The starting design is a 63-residue minibinder that sits against a plasmid stabilization protein from Geobacteraceae, using its second and third helices.

Target: MNIRFLEPAQNELDDAFDWYEMEQSGLGHRFLAEIQSALKRITVFPDSCSVIAPGLRRCMTRKFPYILVYGVERDTVIVVAVAHMHRRPRYWQGR

Starting design: SVEEIIEALVKRLMKLVEDEEEYEAALDRLEDIGENDSDKEIRYIGYAAMYRLQEAWMARLAQ

Helix 2 surrounds target R62 with E24, L27, D28 and E31, the last also pairing with target R41. On helix 3, K40, R43, Y44 and Y47 gather around target F45. Binder M50 and Y51 meet target R41, and binder Q54, E55 and M58 lie against target M60.

All structures and effects here are computed by a predictive model, not measured. Each candidate modifies the baseline, meaning the best design so far.

## Candidate 1: E24Q/R43T

With E24Q/R43T, the binder is predicted to bind far less tightly. The substitutions remove the charge that pairs with target R62 and shorten a side chain resting on target F45. The complex cannot be modelled reliably, and either change could be responsible.

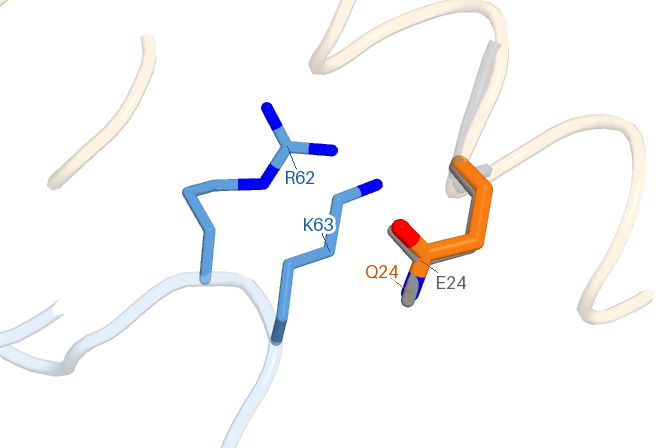
E24Q is laid onto the baseline pose, with the old side chain gray, the new one orange, and target R62 and K63 blue. Throughout, dashed lines are the polar contacts of just the one model drawn; the text goes by what most predictions agree on, which may be fewer bonds.

## Candidate 2: L27D

Relative to the baseline, L27D makes the predicted interaction much weaker. Leucine lies against target R62, whereas the variant has no dependable placement. Aspartate probably removes a nonpolar support while crowding more charge into an already acidic stretch of helix 2.

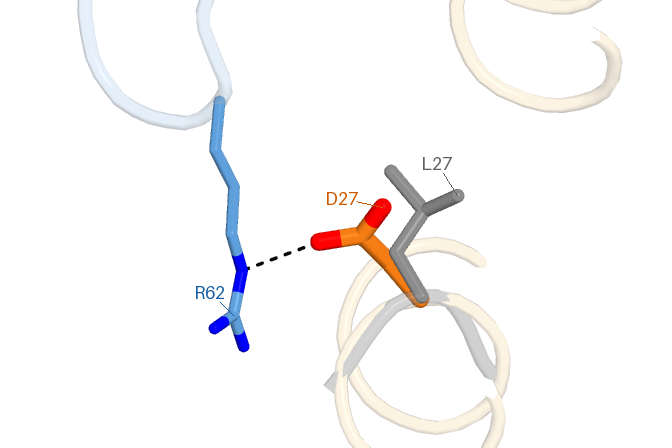
L27D is shown beside target R62.

## Candidate 3: R29K/Y51Q

The mutant R29K/Y51Q is classed as strongly affinity-enhancing in the prediction and becomes the baseline. Binder position 51 gives up a hydrogen bond to target R41 and contact with S48, stays against C49 and C59, and now hydrogen-bonds to the M60 backbone. Binder E24 and E31 add polar contacts with target R62, K63 and S37, while binder E55 leaves target M60.

Position 29 has no steady contact before or after, so glutamine's fit is the likelier cause, although neither substitution is tested alone.

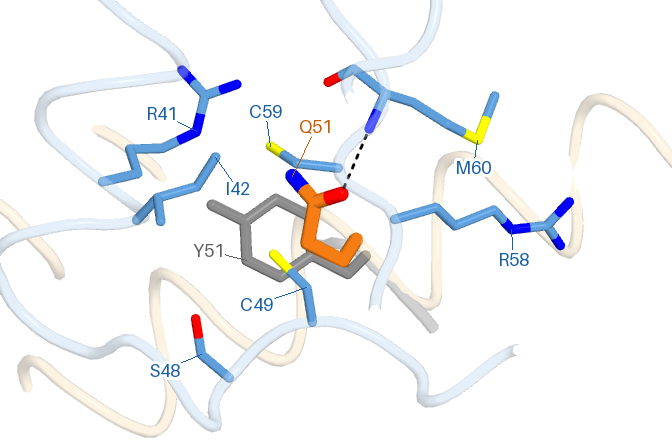
Y51Q is shown among target residues including R41, C49, C59 and M60.

## Candidate 4: Y44E/Q51E

With Y44E/Q51E, modelled binding is far weaker. In the baseline, Y44 covers target F45, D47 and S48, and both substituted residues hydrogen-bond to the target backbone. No reliable pose emerges. Glutamate normally cannot donate hydrogen bonds and may be repelled by target D47, but the two effects cannot be separated.

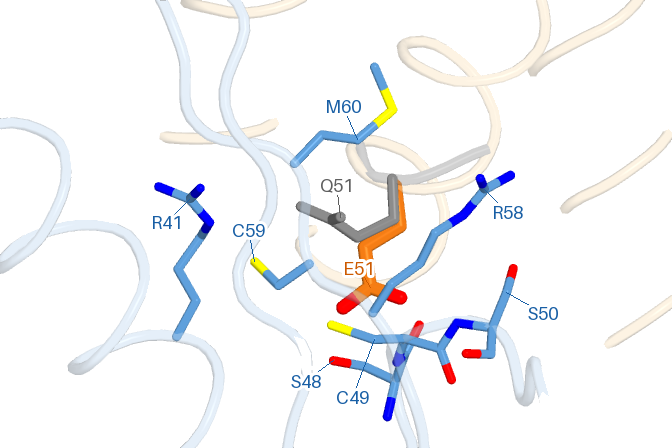
Q51E is laid onto the baseline pose near target C49, C59 and M60.

## Candidate 5: M58E

Compared with the baseline, M58E greatly weakens the computed interaction. Glutamate still touches target M60, but a charged group is presumably a poor partner for that nonpolar side chain. The binder also loses salt bridges to target K63 and R58 and a hydrogen bond to S37.

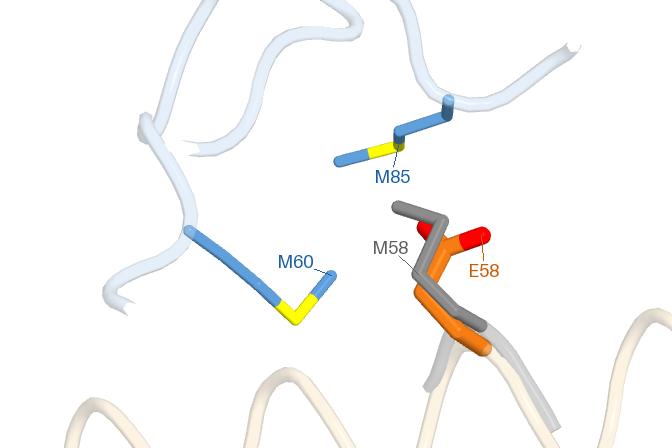
M58E is shown with target M60 and M85.

## Candidate 6: E55D

E55D is predicted to be affinity-reducing. Aspartate keeps the hydrogen bond to target S50 and the salt bridge to R58, and even adds contact with M60. The contacts therefore do not explain the decline, though shorter reach might strain their geometry.

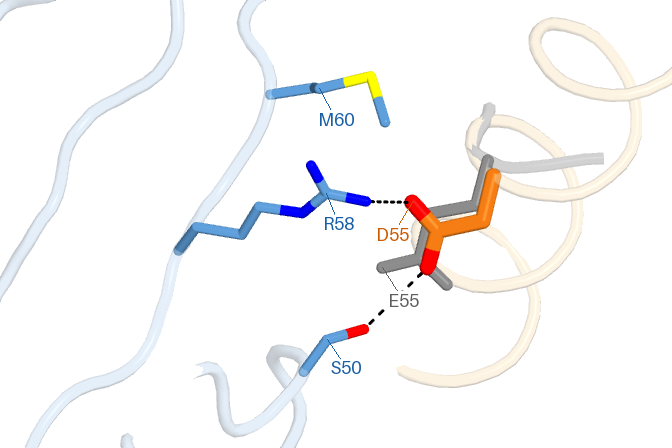
E55D is shown with target S50, R58 and M60.

## Candidate 7: M58A

With M58A, the binder is expected to hold less tightly. Methionine rests on target M60, while alanine only grazes M60 and M85. Together with M58E, this suggests that the end of helix 3 needs both reach and nonpolar character.

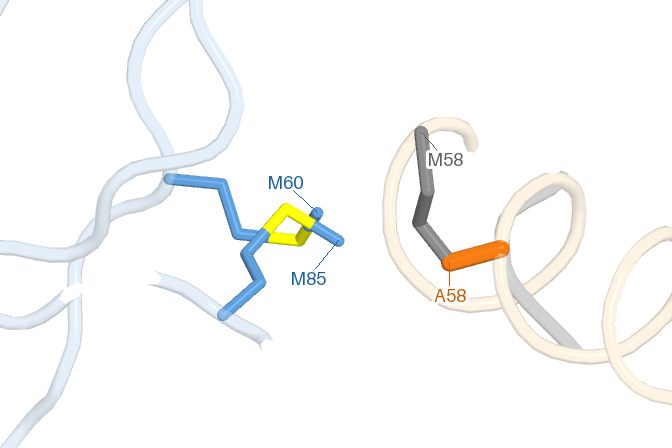
M58A is shown beside target M60 and M85.

## Candidate 8: Y47L/R52P

Relative to the baseline, Y47L/R52P makes the modelled interaction much weaker. Binder Y47 spans target R41, V44 and F45, while binder R52 only brushes target S50. The variant cannot be placed with confidence. Losing the broad ring could hurt, as could a proline that disrupts helix 3.

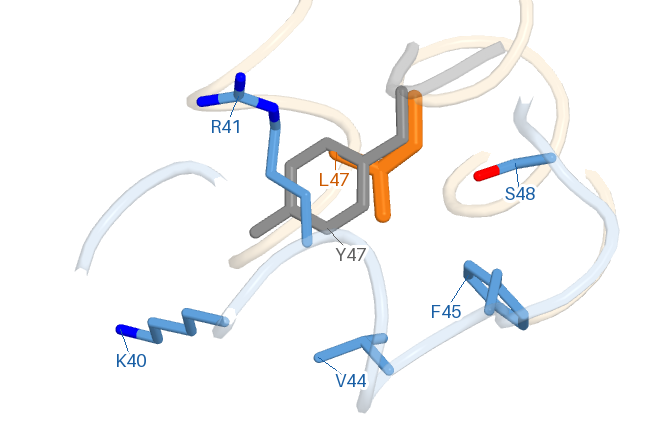
Y47L is shown near target R41, V44 and F45.

## Candidate 9: K40R/R43E

The prediction classes K40R/R43E as strongly affinity-reducing. Both positions still lie against target F45, so the contacts offer no explanation. Charge reversal at 43 is the more drastic chemical change, but it is not isolated.

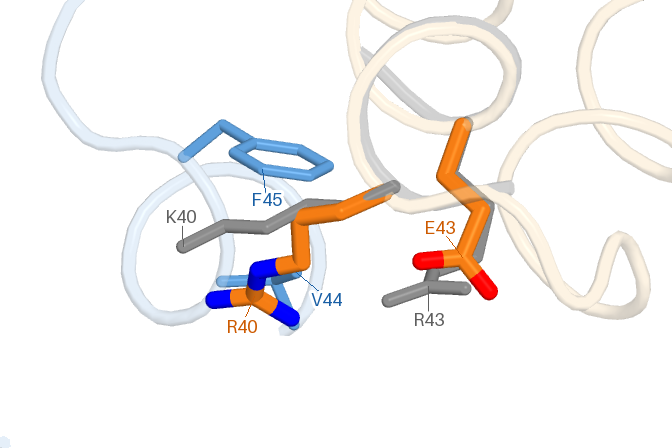
K40R and R43E are shown with target V44 and F45.

## Candidate 10: E24I

With E24I, predicted binding falls sharply. Glutamate forms salt bridges with target R62 and K63, plus a backbone hydrogen bond with R62, which isoleucine hardly reaches. Binder L27 and M58 also lose their packing, suggesting that this acid helps seat both helices.

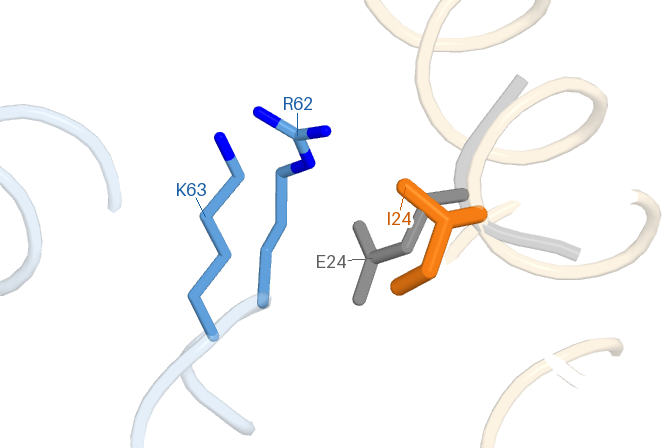
E24I is shown beside target R62 and K63.

## Candidate 11: Q54M

Against the baseline, Q54M strengthens the predicted interaction and is carried forward. Methionine gives up a hydrogen bond to the backbone of target T61 but stays against M60, which binder E55 now touches again. Better nonpolar packing around the target methionine plausibly outweighs the lost bond.

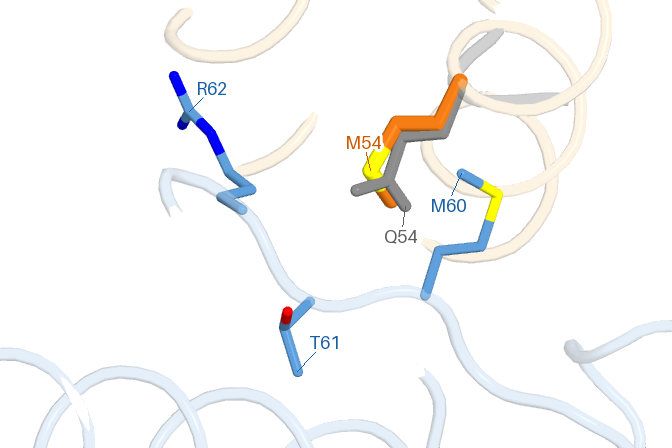
Q54M is shown with target M60, T61 and R62.

## Candidate 12: E31K

E31K is computed to be strongly affinity-reducing. Glutamate bridges target R41 and R62 and hydrogen-bonds to S37. The lysine variant yields no trustworthy pose, probably because a positive charge replaces the acid that joins two arginines.

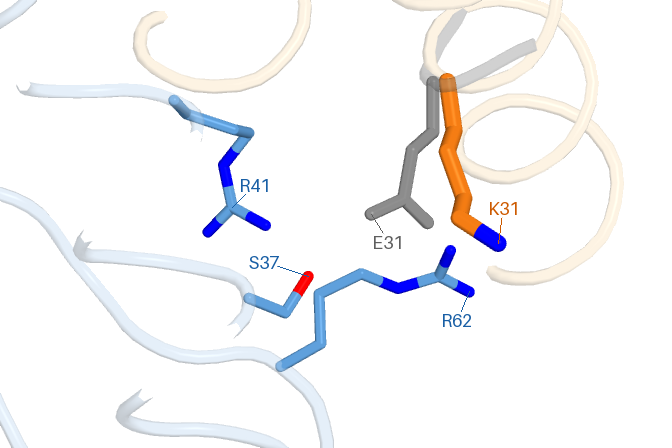
E31K is laid onto the baseline pose beside target S37, R41 and R62.

## Candidate 13: Q51L

With Q51L, the binder is predicted to bind much less tightly. Leucine touches target S48 and C49 but loses C59 and the hydrogen bond to the M60 backbone. Elsewhere, contacts with target K63, S37 and V44 disappear, although binder M54 gains target R62. Neither leucine nor the original tyrosine makes that backbone bond, which may be why glutamine suits this site.

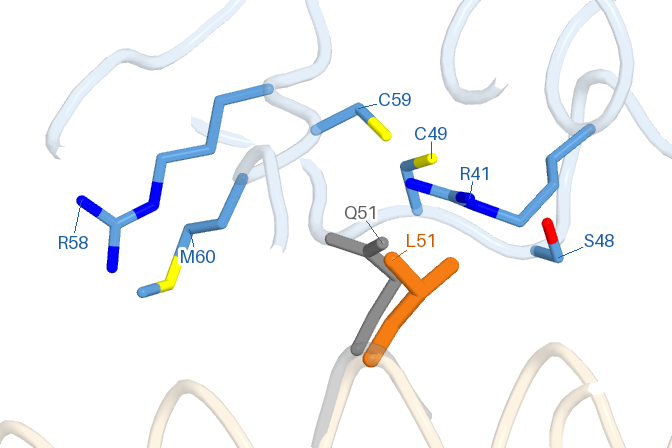
Q51L is shown near target S48, C49, C59 and M60.

## Candidate 14: E31N/R43L

Relative to the baseline, E31N/R43L leaves the computed interaction far weaker. Neutral, shorter asparagine scarcely reaches target R41 and R62. Leucine keeps contact with target F45, but binder K40 loses it, and binder E24 loses its bridge to target K63. The result is consistent with a need for acid at 31, though R43L may contribute.

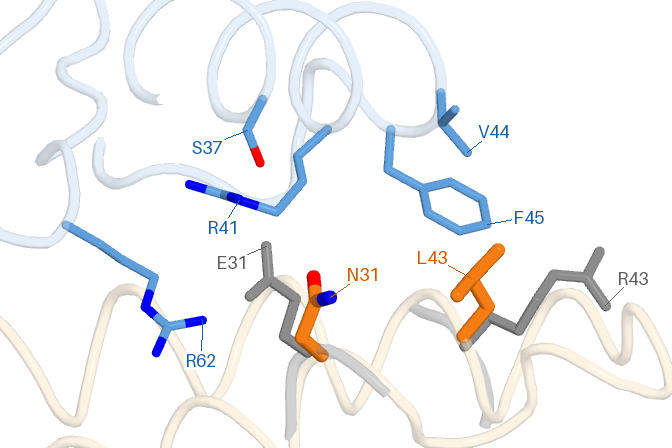
E31N and R43L are shown with target S37, R41, V44, F45 and R62.

## Candidate 15: L27F

The model classes L27F as strongly affinity-reducing. Phenylalanine still lies on target R62, which binder M54 gains and binder M50 loses as a partner. Binder E31 loses its links to target S37 and R41, perhaps displaced by the bulky ring. Taken with L27D, this points to a medium-sized nonpolar side chain.

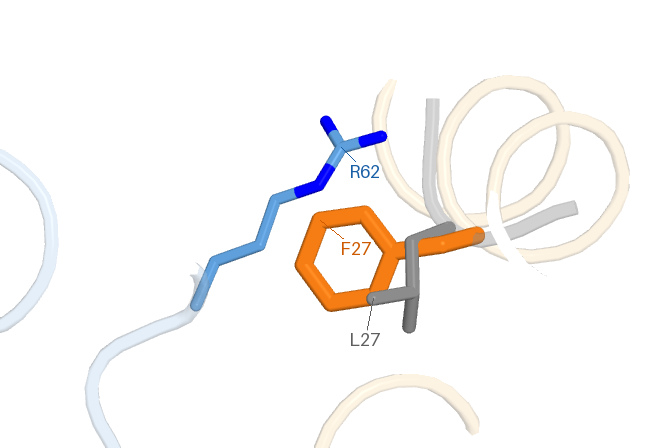
L27F is shown beside target R62.

## Candidate 16: D39S

With D39S, the binder is predicted to bind more tightly, and the substitution is kept. This position in the loop before helix 3 has no steady target contact with either residue. Direct contacts cannot explain the gain, although a change in loop shape or local charge is possible.

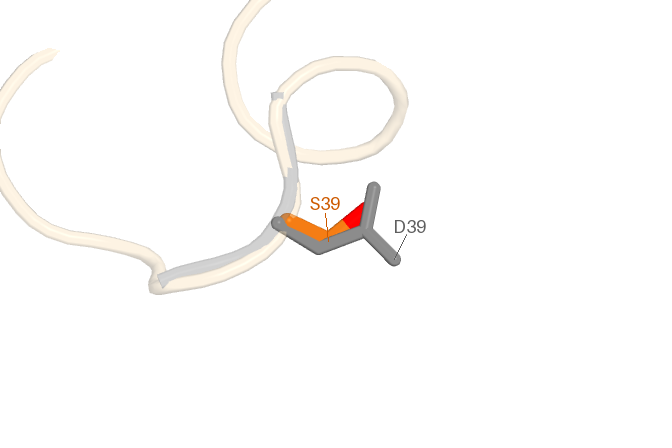
D39S is shown with no target residue close enough to draw.

## The resulting design

The best design carries R29K/D39S/Y51Q/Q54M and has a confidently modelled interface, with predicted binding far better than at the start.

Final design: SVEEIIEALVKRLMKLVEDEEEYEAALDKLEDIGENDSSKEIRYIGYAAMQRLMEAWMARLAQ

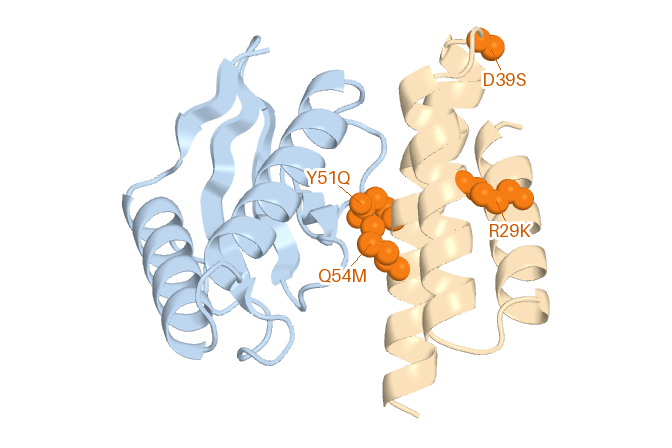
The final complex shows the target in pale blue and the binder in pale orange, with side chains that differ from the start as orange spheres.

## What the target wants

On helix 2, the predictions favor acids facing target R41 and R62, especially E24 and E31, with a leucine at 27 between them. Binder D28 joins this network but is untested.

On helix 3, the favored design keeps aromatic Y44 and Y47, along with long, basic K40 and R43, around target F45, although these are only ever changed in double substitutions. Further along, the predictions favor glutamine at 51 to bond with the target backbone, glutamate at 55 facing target S50 and R58, and methionines at 54 and 58 against target M60. Away from the interface, they prefer serine to aspartate at binder position 39.

The predictions argue against removing or reversing the charges at binder positions 24 and 31, putting an acid or a ring at 27, making 51 nonpolar, shortening 55 or 58, and placing an acid at 58. Proline within helix 3 is probably also best avoided.